Side-chain swaps in an antibody Fv directed at bacterial XisI

The site on the bacterial XisI protein poses a problem of mixed chemistry. Its helices and loops set acidic and basic side chains close beside nonpolar ones, so a binder has to cover hydrophobic surface without leaving neighbouring charges cut off from both water and a partner. All structures and binding outcomes described here are computational predictions, and none comes from an assay.

Target sequence: MDRLNEYRQLIRDLIKDHTKVPYKHGDIKFETVFDSESDRYLLMILGRENKRYEHGCLLHVDIINGKIWIQRDGTEEGIATQLVEAGVPKGQIVLGFKSPERRKDTEFAVA

Starting Fv: VH: QITLKESGPTLVKPTQTLTLTCTFSGFSEPFSKINASWIRQPPGKALEWLALIVIGDRKVNNPSLKSRLTVTKDTSKNQVVLTMTNMDPVDTATYYCARIKGYLYLDYWGQGTLVTVSS VL: DIQMTQSPSSLSTSVGDRVTITCRASQGIYDFLAWYQQKPGKAPKLLIYEISKLQSGVASRFSGSGSGTDFTFTISSLQPEDVATYFCQQGDISGITFGQGTKLEIK

Predicted structure:
């Protein structure tokens, strides 16, 4: 199995794993959006919390030029750490939510 | 201090299924977040990786052993379990469990258990 | 599958000598290179991870270097307690591969 297909499967598995912990407020649900053709992987939340509609992106992960780009991570655990623990090299992960200058201060890739 | 201990039979007959259990203790993180691997070493020979289980219930087996291996995690007992089918005398080895940290390197190992496969 | 080939397969040298063991990957690997020490009858012990980073509690005479496909493990000044078999290891999302080992003895 090639490396990119392993990344795709891992990203889907990690995002699905985040849906296993129920949101404590009753009407919030998770929706996964997986587009393997463009390599865009999202976890959306939507529903009602405290009489407001909630609609947002909890996780947004892309594969761009063979690397994993974390564009949004609203989780406490951090998906970058989970990727590394599953065998993804830090040099194959880009913290897309940071500016290129800020990325230089990490062990992850700049681009 | 994390401690790992392998347990299971020390003698199996050819064609039998081996089940080994790795029991974890002394860890500070939730067991659901502990990643583990099984490794074996035939007497006087090199280490051979068997299988791993990581967060997200992701499991990877050594492809040379194909469907002979099953690795599972029992969070209620703090255990990782290896099942290996159709044992053969060439599978005689010391079997280790180890904790995975970071880039799949093995920072804590059990003491190992010798499994002999003979008639 | 990535194969890891160590050289030499065995080595006999004197206390105080510099020891060098090499490990070559069958294709390029990233920073997924570790070195283990295994004494007879014992489980392996992690010495070096991410090519050159020393595991906590490991003596500073041990070091690692390399990139791409070629990696080197060095003991700057051999001590009697360093008699062991040494293994390199790579890992990635597809699994783990060990080198065949290098047995180190003292003359």
């Amino acid at each position: 199995m090639d490396r990119l297909n392993e990344y795709r499967q891992l990203i889907r598995d990690l995002i699905k794993d985040h849906t296993k912990v129920p949101y404590k407020h009753g009407d919030i649900k998770f929706e996964t959006v997986f587009d393997s053709e463009s390599d865009r992987y999202l976890l959306m939340i939507l529903g009602r919390e405290n009489k407001r509609y909630e609609h947002g992106c909890l996780l947004h992960v892309d594969i761009i030029n063979g690397k994993i780009w974390i564009q949004r991570d609203g989780t406490e655990e951090g998906i970058a750490t989970q990727l590394v623990e599953a065998g993804v090299p830090k040099g194959q992960i880009v913290l897309g939510f940071k500016s290129p200058e800020r990325r230089k201060d990490t062990e992850f890739a700049v681009a | 201090q994390i401690t790992l201990k392998e347990s299971g039979p020390t003698l199996v007959k050819p064609t039998q299924t081996l089940t080994l259990t790795c029991t974890f203790s002394g860890f500070s993180e939730p067991f659901s977040k502990i990643n583990a691997s099984w490794i074996r070493q035939p007497p006087g020979k090199a280490l051979e990786w068997l299988a791993l289980i990581v967060i997200g219930d992701r499991k990877v087996n050594n492809p040379s052993l194909k469907s002979r291996l099953t690795v599972t995690k029992d969070t209620s007992k703090n255990q990782v379990v290896l099942t290996m089918t159709n044992m053969d005398p060439v599978d005689t080895a010391t079997y280790y469990c180890a904790r995975i940290k970071g880039y799949l390197y093995l920072d804590y190992w059990g003491q190992g258990t010798l499994v002999t496969v003979s008639s | 599958d990535i194969q890891m080939t160590q050289s030499p397969s065995s080595l006999s040298t004197s206390v105080g000598d510099r020891v060098t063991i090499t490990c070559r990957a069958s294709q390029g690997i990233y920073d997924f290179l570790a070195w283990y020490q295994q004494k007879p009858g014992k489980a392996p012990k992690l010495l070096i991870y991410e090519i050159s980073k020393l595991q906590s509690g490991v003596a500073s005479r041990f070091s690692g270097s390399g990139s791409g496909t070629d990696f080197t493990f060095t003991i700057s000044s051999l001590q009697p307690e360093d008699v062991a078999t040494y293994f390199c290891q790579q890992g990635d999302i597809s699994g783990i591969t060990f080198g065949q080992g290098t047995k180190l003895e003292i003359k």

Residues are numbered sequentially along each chain, not by an antibody scheme. Each variant is built on the running best, initially the starting Fv, and compared with it.

(1) With light-chain Ser94→Leu, predicted affinity increases. The serine only grazes target Glu6, whereas leucine lies against target Met1, Arg3 and Glu6. A longer side chain probably helps by reaching the target's N-terminal segment, where even charged residues offer aliphatic stems for packing. Light-chain Ile93 also gains contact with target Arg3, and light-chain Tyr30 with target Gly91. The swap is carried forward.

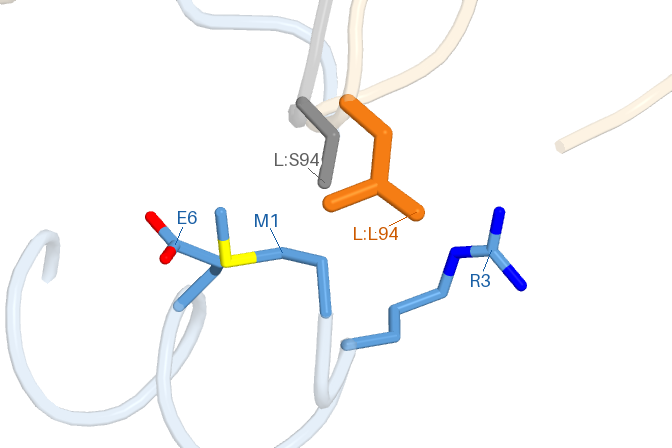
Light-chain Ser94→Leu, with the old side chain in gray, the new one in orange and target Met1, Arg3 and Glu6 in blue. Here and below, any dashes link polar atoms that lie close in one sampled model; the text goes by what most predictions agree on, which may be fewer bonds.

(2) Heavy-chain Lys33→Glu together with heavy-chain Leu104→Tyr ranks far worse. In the running best, the lysine forms a salt bridge with target Glu77 and the leucine rests on target Gly87. The variant cannot be placed reliably, so its contacts are unknown. Charge reversal opposite a glutamate and crowding by the larger ring are both plausible causes. Neither swap is kept.

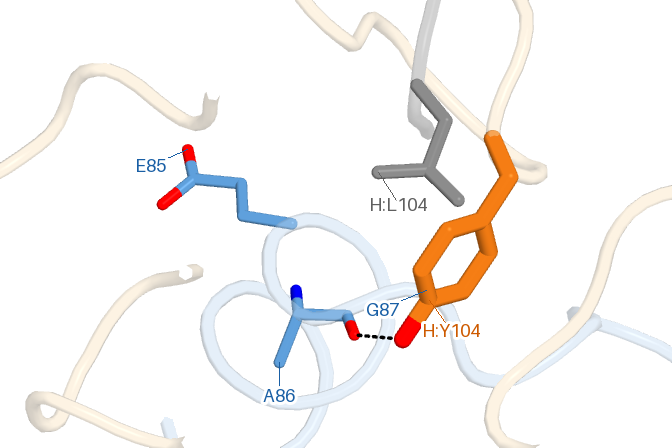
Heavy-chain Leu104→Tyr beside target Glu85, Ala86 and Gly87.

(3) The light-chain swaps Phe32→Asp and Ile93→Lys are predicted to diminish binding greatly, and both are dropped. The phenylalanine covers target Val84 and Pro89. The isoleucine nestles among target Arg3, Glu6, Tyr7 and Leu10, while its backbone hydrogen-bonds to that of target Gly87. No dependable bound structure emerges for the variant, but burying new charges against these largely nonpolar surfaces is likely to be costly.

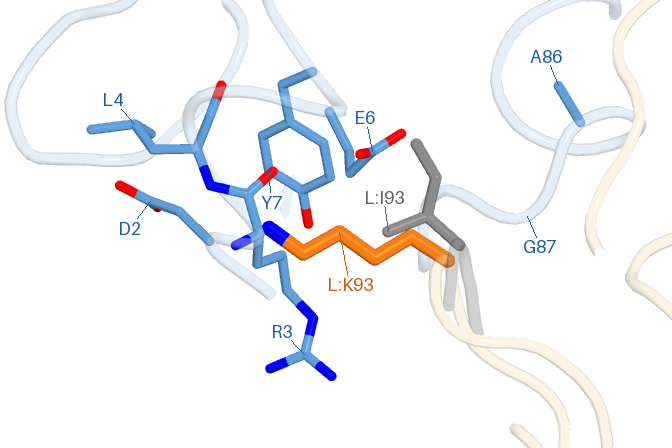
Light-chain Ile93→Lys, overlaid on the earlier design's pose, near target Arg3, Glu6, Tyr7 and Gly87.

(4) For heavy-chain Tyr103→Phe with light-chain Asp92→Glu, predicted affinity is lower. The ring, now without its hydroxyl, stays on target Val84 but trades target Pro89 for Lys90. The longer acid preserves the salt bridge to target Arg3, and light-chain Tyr30 loses touch with target Gly91. These modest shifts do not clearly explain the decline. The running best stands.

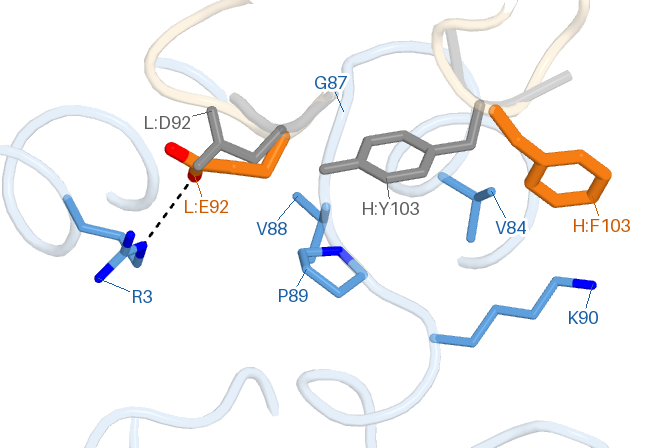
Heavy-chain Tyr103→Phe and light-chain Asp92→Glu with target Arg3, Val84, Pro89 and Lys90.

(5) Combining heavy-chain Tyr103→Thr with light-chain Phe32→Asn is predicted to boost binding greatly. Both original rings press on target Val84 and Pro89. Their replacements make only glancing contact, threonine with target Val84 and Lys90 and asparagine with target Gly87 and Pro89, so added packing does not account for the gain. Two bulky rings may crowd this stretch of the target, although the effect cannot be assigned to either swap alone. Both enter the running best.

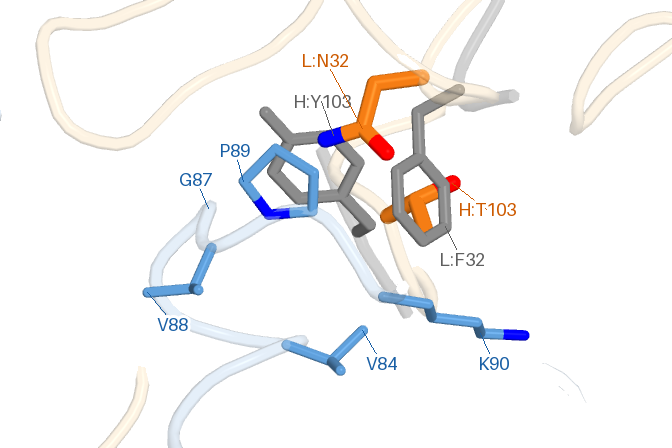
Heavy-chain Tyr103→Thr and light-chain Phe32→Asn around target Val84, Gly87, Pro89 and Lys90.

(6) The variant with light-chain Gly28→Asn and Asp31→Ser ranks better. Neither residue at light-chain position 28 has a lasting target contact. The aspartate, however, sits near target Glu107, and serine removes that pairing of negative charges without making a stable contact of its own. Relief of repulsion is a reasonable, though unisolated, explanation. Heavy-chain Thr103 also settles against target Lys90. Both swaps are retained.

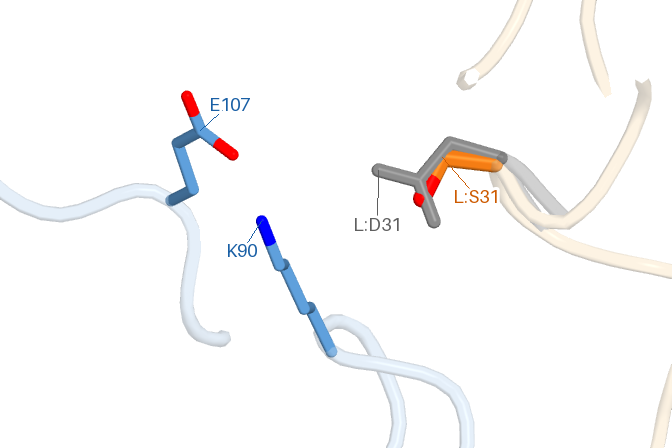
Light-chain Asp31→Ser near target Lys90 and Glu107.

(7) When light-chain Tyr30→Arg is paired with light-chain Lys53→Phe, predicted affinity decreases sharply. The tyrosine lies across target Pro89, Gly91 and Gln92 and hydrogen-bonds to the last of these, whereas arginine merely brushes that glutamine. Phenylalanine removes the lysine's like-charge approach to target Lys90, but also its salt bridge with target Glu107. Either set of lost contacts could contribute, and the pair is discarded.

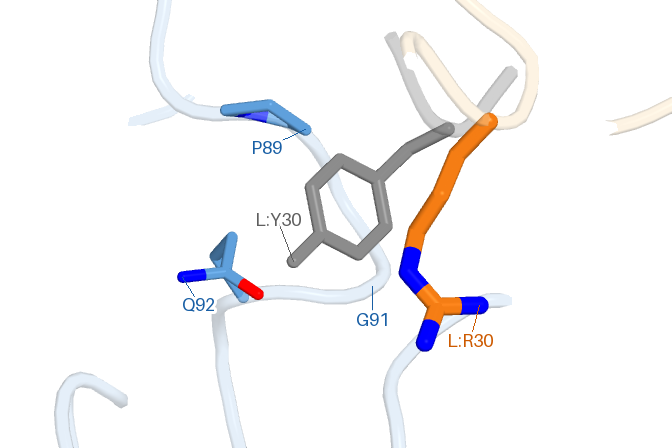
Light-chain Tyr30→Arg with target Pro89, Gly91 and Gln92.

(8) Heavy-chain Asn35→Glu plus light-chain Tyr30→Asp gives much lower predicted affinity. The asparagine hardly reaches target Glu85, but glutamate lies against it, bringing two acids together. In the light chain, aspartate keeps the contact with target Pro89 and gives up those with target Gly91 and Gln92, including the hydrogen bond. Repulsion and reduced coverage may both count. The running best is unchanged.

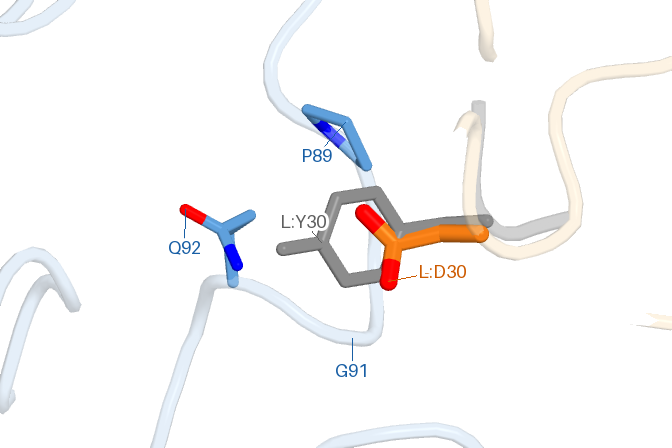
Light-chain Tyr30→Asp with target Pro89, Gly91 and Gln92.

(9) With light-chain Gln27→Tyr and Asp92→Thr, the design ranks worse. Both original residues engage target Arg3, the glutamine through a hydrogen bond and the aspartate through a salt bridge. Tyrosine instead leans on target Met1, and threonine only skims target Gly87. The new packing apparently fails to make up for depriving the arginine of these polar partners, and neither swap is adopted.

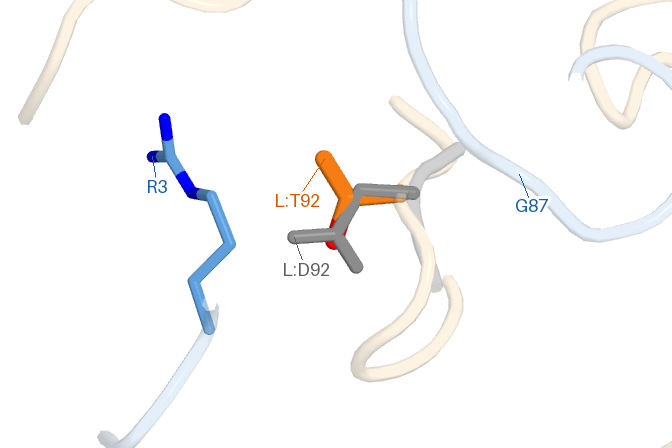
Light-chain Asp92→Thr near target Arg3 and Gly87.

(10) The single swap light-chain Ile93→Gly causes a large decrease in predicted affinity and is not kept. It deletes the side chain that fits against target Arg3, Glu6, Tyr7 and Leu10, and the variant has no well-defined bound position. Glycine's flexibility may also loosen the backbone hydrogen bond to target Gly87. Because nothing else is swapped, this variant shows directly how much the predicted interface depends on the isoleucine.

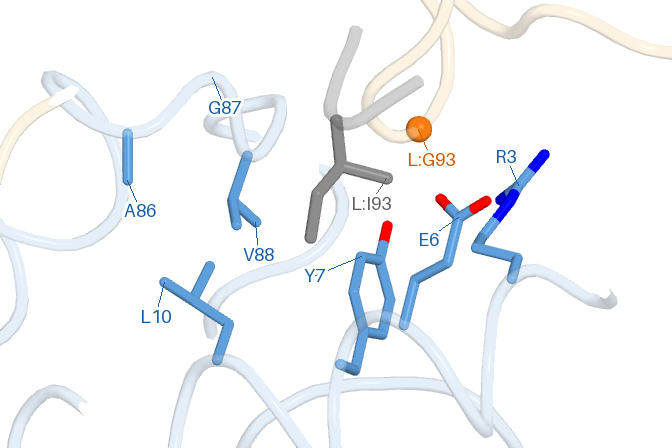
Light-chain Ile93→Gly among target Arg3, Glu6, Tyr7, Leu10 and Gly87.

(11) After heavy-chain Asn35→Met and Gly56→Ile, predicted affinity is higher. Methionine turns a marginal contact with target Glu85 into packing, without the negative charge introduced in variant 8. Isoleucine spans target Asp13, Leu14 and Asp17, where glycine scarcely meets the last of these. Neighbouring heavy-chain Ile55 also gains contact with target Glu85 and Ala86. The benefit probably comes from burying more surface, though each swap's share is unknown. Both are carried forward.

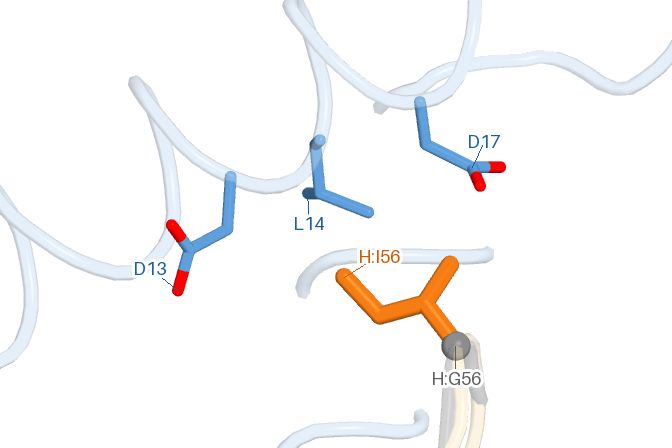
Heavy-chain Gly56→Ile beside target Asp13, Leu14 and Asp17.

(12) Light-chain Leu94→Lys leaves predicted affinity about the same. Leucine's contacts with target Arg3 and Glu6 give way to packing against target Asp2. Lysine's long aliphatic stem may serve a similar purpose, which suggests that reach matters more here than strict hydrophobicity. The running best keeps leucine.

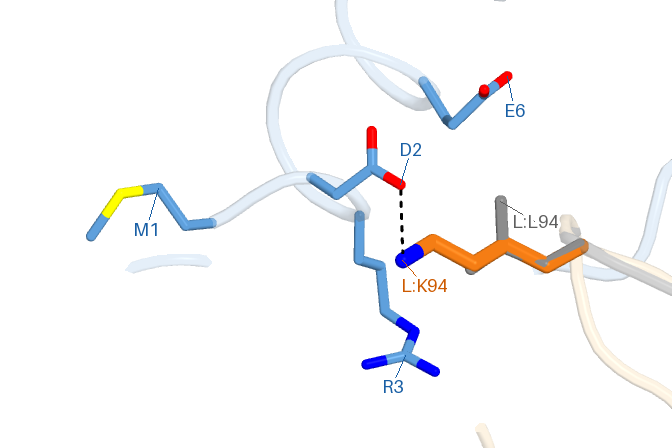
Light-chain Leu94→Lys with target Met1, Asp2, Arg3 and Glu6.

(13) Light-chain Asp92→Gln combined with light-chain Ile93→His ranks far worse and is set aside. The modelled complex is too uncertain to assign new contacts. Glutamine lacks the charge for the salt bridge to target Arg3, and a flat, polar imidazole is probably a poor substitute for isoleucine against target Tyr7 and Leu10.

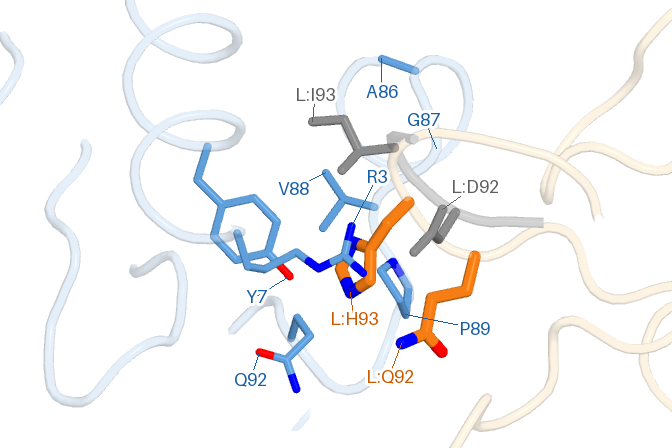
Light-chain Asp92→Gln and Ile93→His near target Arg3, Tyr7, Gly87 and Pro89.

(14) With heavy-chain Gly102→Ser and light-chain Ile93→Asp, predicted affinity decreases steeply. Serine, like the glycine it replaces, stays at the fringe of target Val84 and Glu85. Aspartate retains contact with target Tyr7 and the backbone hydrogen bond to target Gly87, and even forms a salt bridge with target Arg3, but no longer reaches target Glu6 or Leu10. Read alongside variant 10, this suggests that an extra ion pair cannot replace the isoleucine's nonpolar fit. Both swaps are dropped.

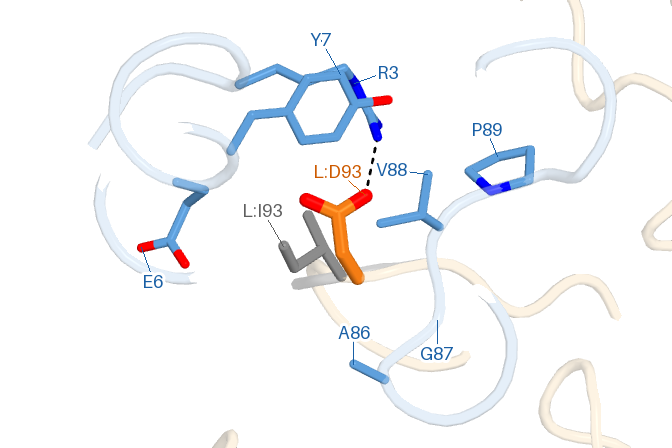
Light-chain Ile93→Asp among target Arg3, Glu6, Tyr7 and Gly87.

(15) Heavy-chain Ile56→Asn with light-chain Leu94→Phe ranks about level with the running best. Asparagine gives up target Asp13 and Leu14 but stays against target Asp17 and hydrogen-bonds to it. Phenylalanine keeps leucine's contacts with target Arg3 and Glu6 and adds target Met1. Each swap may be neutral, or their effects may cancel. Neither is taken up.

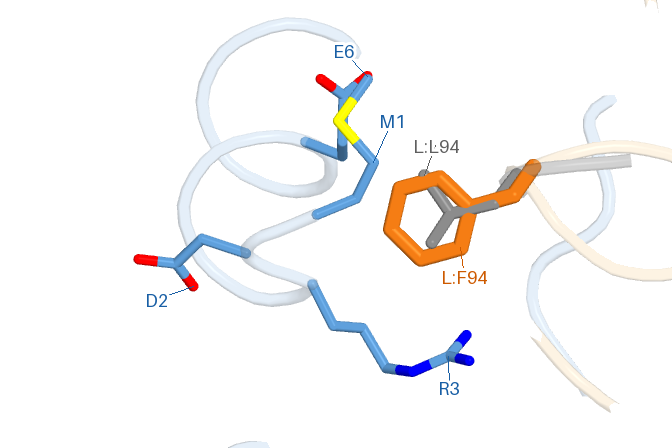
Light-chain Leu94→Phe with target Met1, Asp2, Arg3 and Glu6.

(16) For heavy-chain Leu104→His, predicted affinity is essentially unchanged. Histidine rests on target Gly87 as leucine does and adds hydrogen bonds to the backbone of target Glu85 and Gly87. These bonds may only repay the cost of stripping water from the polar groups involved. Leucine remains in place.

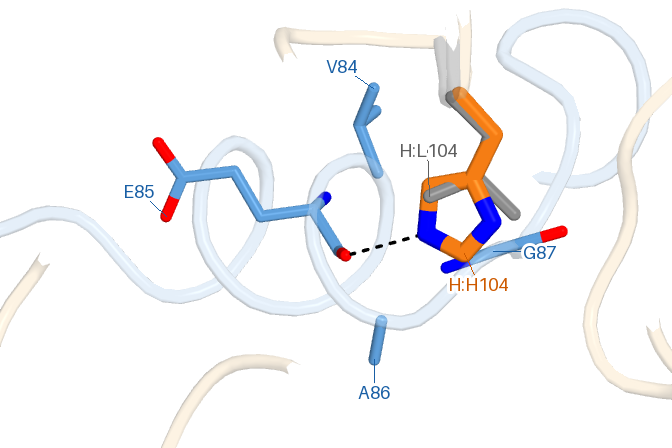
Heavy-chain Leu104→His beside target Val84, Glu85, Ala86 and Gly87.

(17) The heavy-chain swaps Met35→Gly and Lys101→Arg make little difference to predicted binding and are not adopted. Glycine loses the packing against target Glu85, and neither basic residue engages the target consistently. New contacts from heavy-chain Ile55 to target Gln82 and from heavy-chain Arg58 to the backbone of target Ala86 may compensate, or the methionine may contribute little.

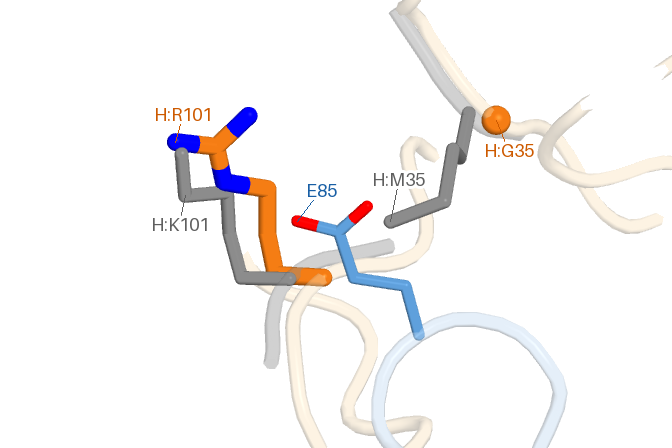
Heavy-chain Met35→Gly and Lys101→Arg with target Glu85.

The best design overall is variant 11, which ranks far better than the starting Fv and has a confidently predicted interface. It carries heavy-chain Asn35→Met, Gly56→Ile and Tyr103→Thr, with light-chain Gly28→Asn, Asp31→Ser, Phe32→Asn and Ser94→Leu.

Final Fv: VH: QITLKESGPTLVKPTQTLTLTCTFSGFSEPFSKIMASWIRQPPGKALEWLALIVIIDRKVNNPSLKSRLTVTKDTSKNQVVLTMTNMDPVDTATYYCARIKGTLYLDYWGQGTLVTVSS VL: DIQMTQSPSSLSTSVGDRVTITCRASQNIYSNLAWYQQKPGKAPKLLIYEISKLQSGVASRFSGSGSGTDFTFTISSLQPEDVATYFCQQGDILGITFGQGTKLEIK

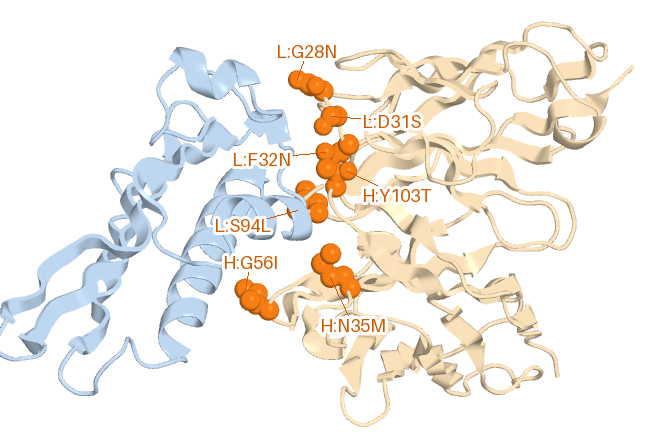
The whole final complex, with the target in pale blue, the binder in pale orange and side chains that differ from the start as orange spheres.

Against this site, the predictions favor an interface anchored by light-chain Ile93, whose branched nonpolar side chain fits against target Arg3, Glu6, Tyr7 and Leu10 while its backbone pairs with target Gly87. Beside it, they favor light-chain Asp92 as a partner for target Arg3, and a side chain longer than serine at light-chain position 94, where the exact chemistry appears flexible. Light-chain Tyr30 seems to form a second anchor over target Pro89, Gly91 and Gln92. The evidence for that tyrosine and for the aspartate comes only from paired swaps.

Around these anchors, the predictions favor small polar residues at heavy-chain position 103 and light-chain position 32, taken together, over a pair of aromatic rings. Leucine and histidine serve about equally at heavy-chain position 104. Heavy-chain Met35 and Ile56 help as a pair, though neither appears indispensable. The best design also holds salt bridges from heavy-chain Arg58 to target Glu6, and from light-chain Asp1, Glu50 and Lys53 to target Arg3, Lys90 and Glu107 respectively, none of them tested alone.

The predictions disfavor glycine or a polar or charged residue at light-chain position 93, loss of the light-chain Tyr30 ring, removal of the polar partners of target Arg3, and acidic side chains at heavy-chain position 35 or light-chain position 31, where they face target Glu85 and Glu107.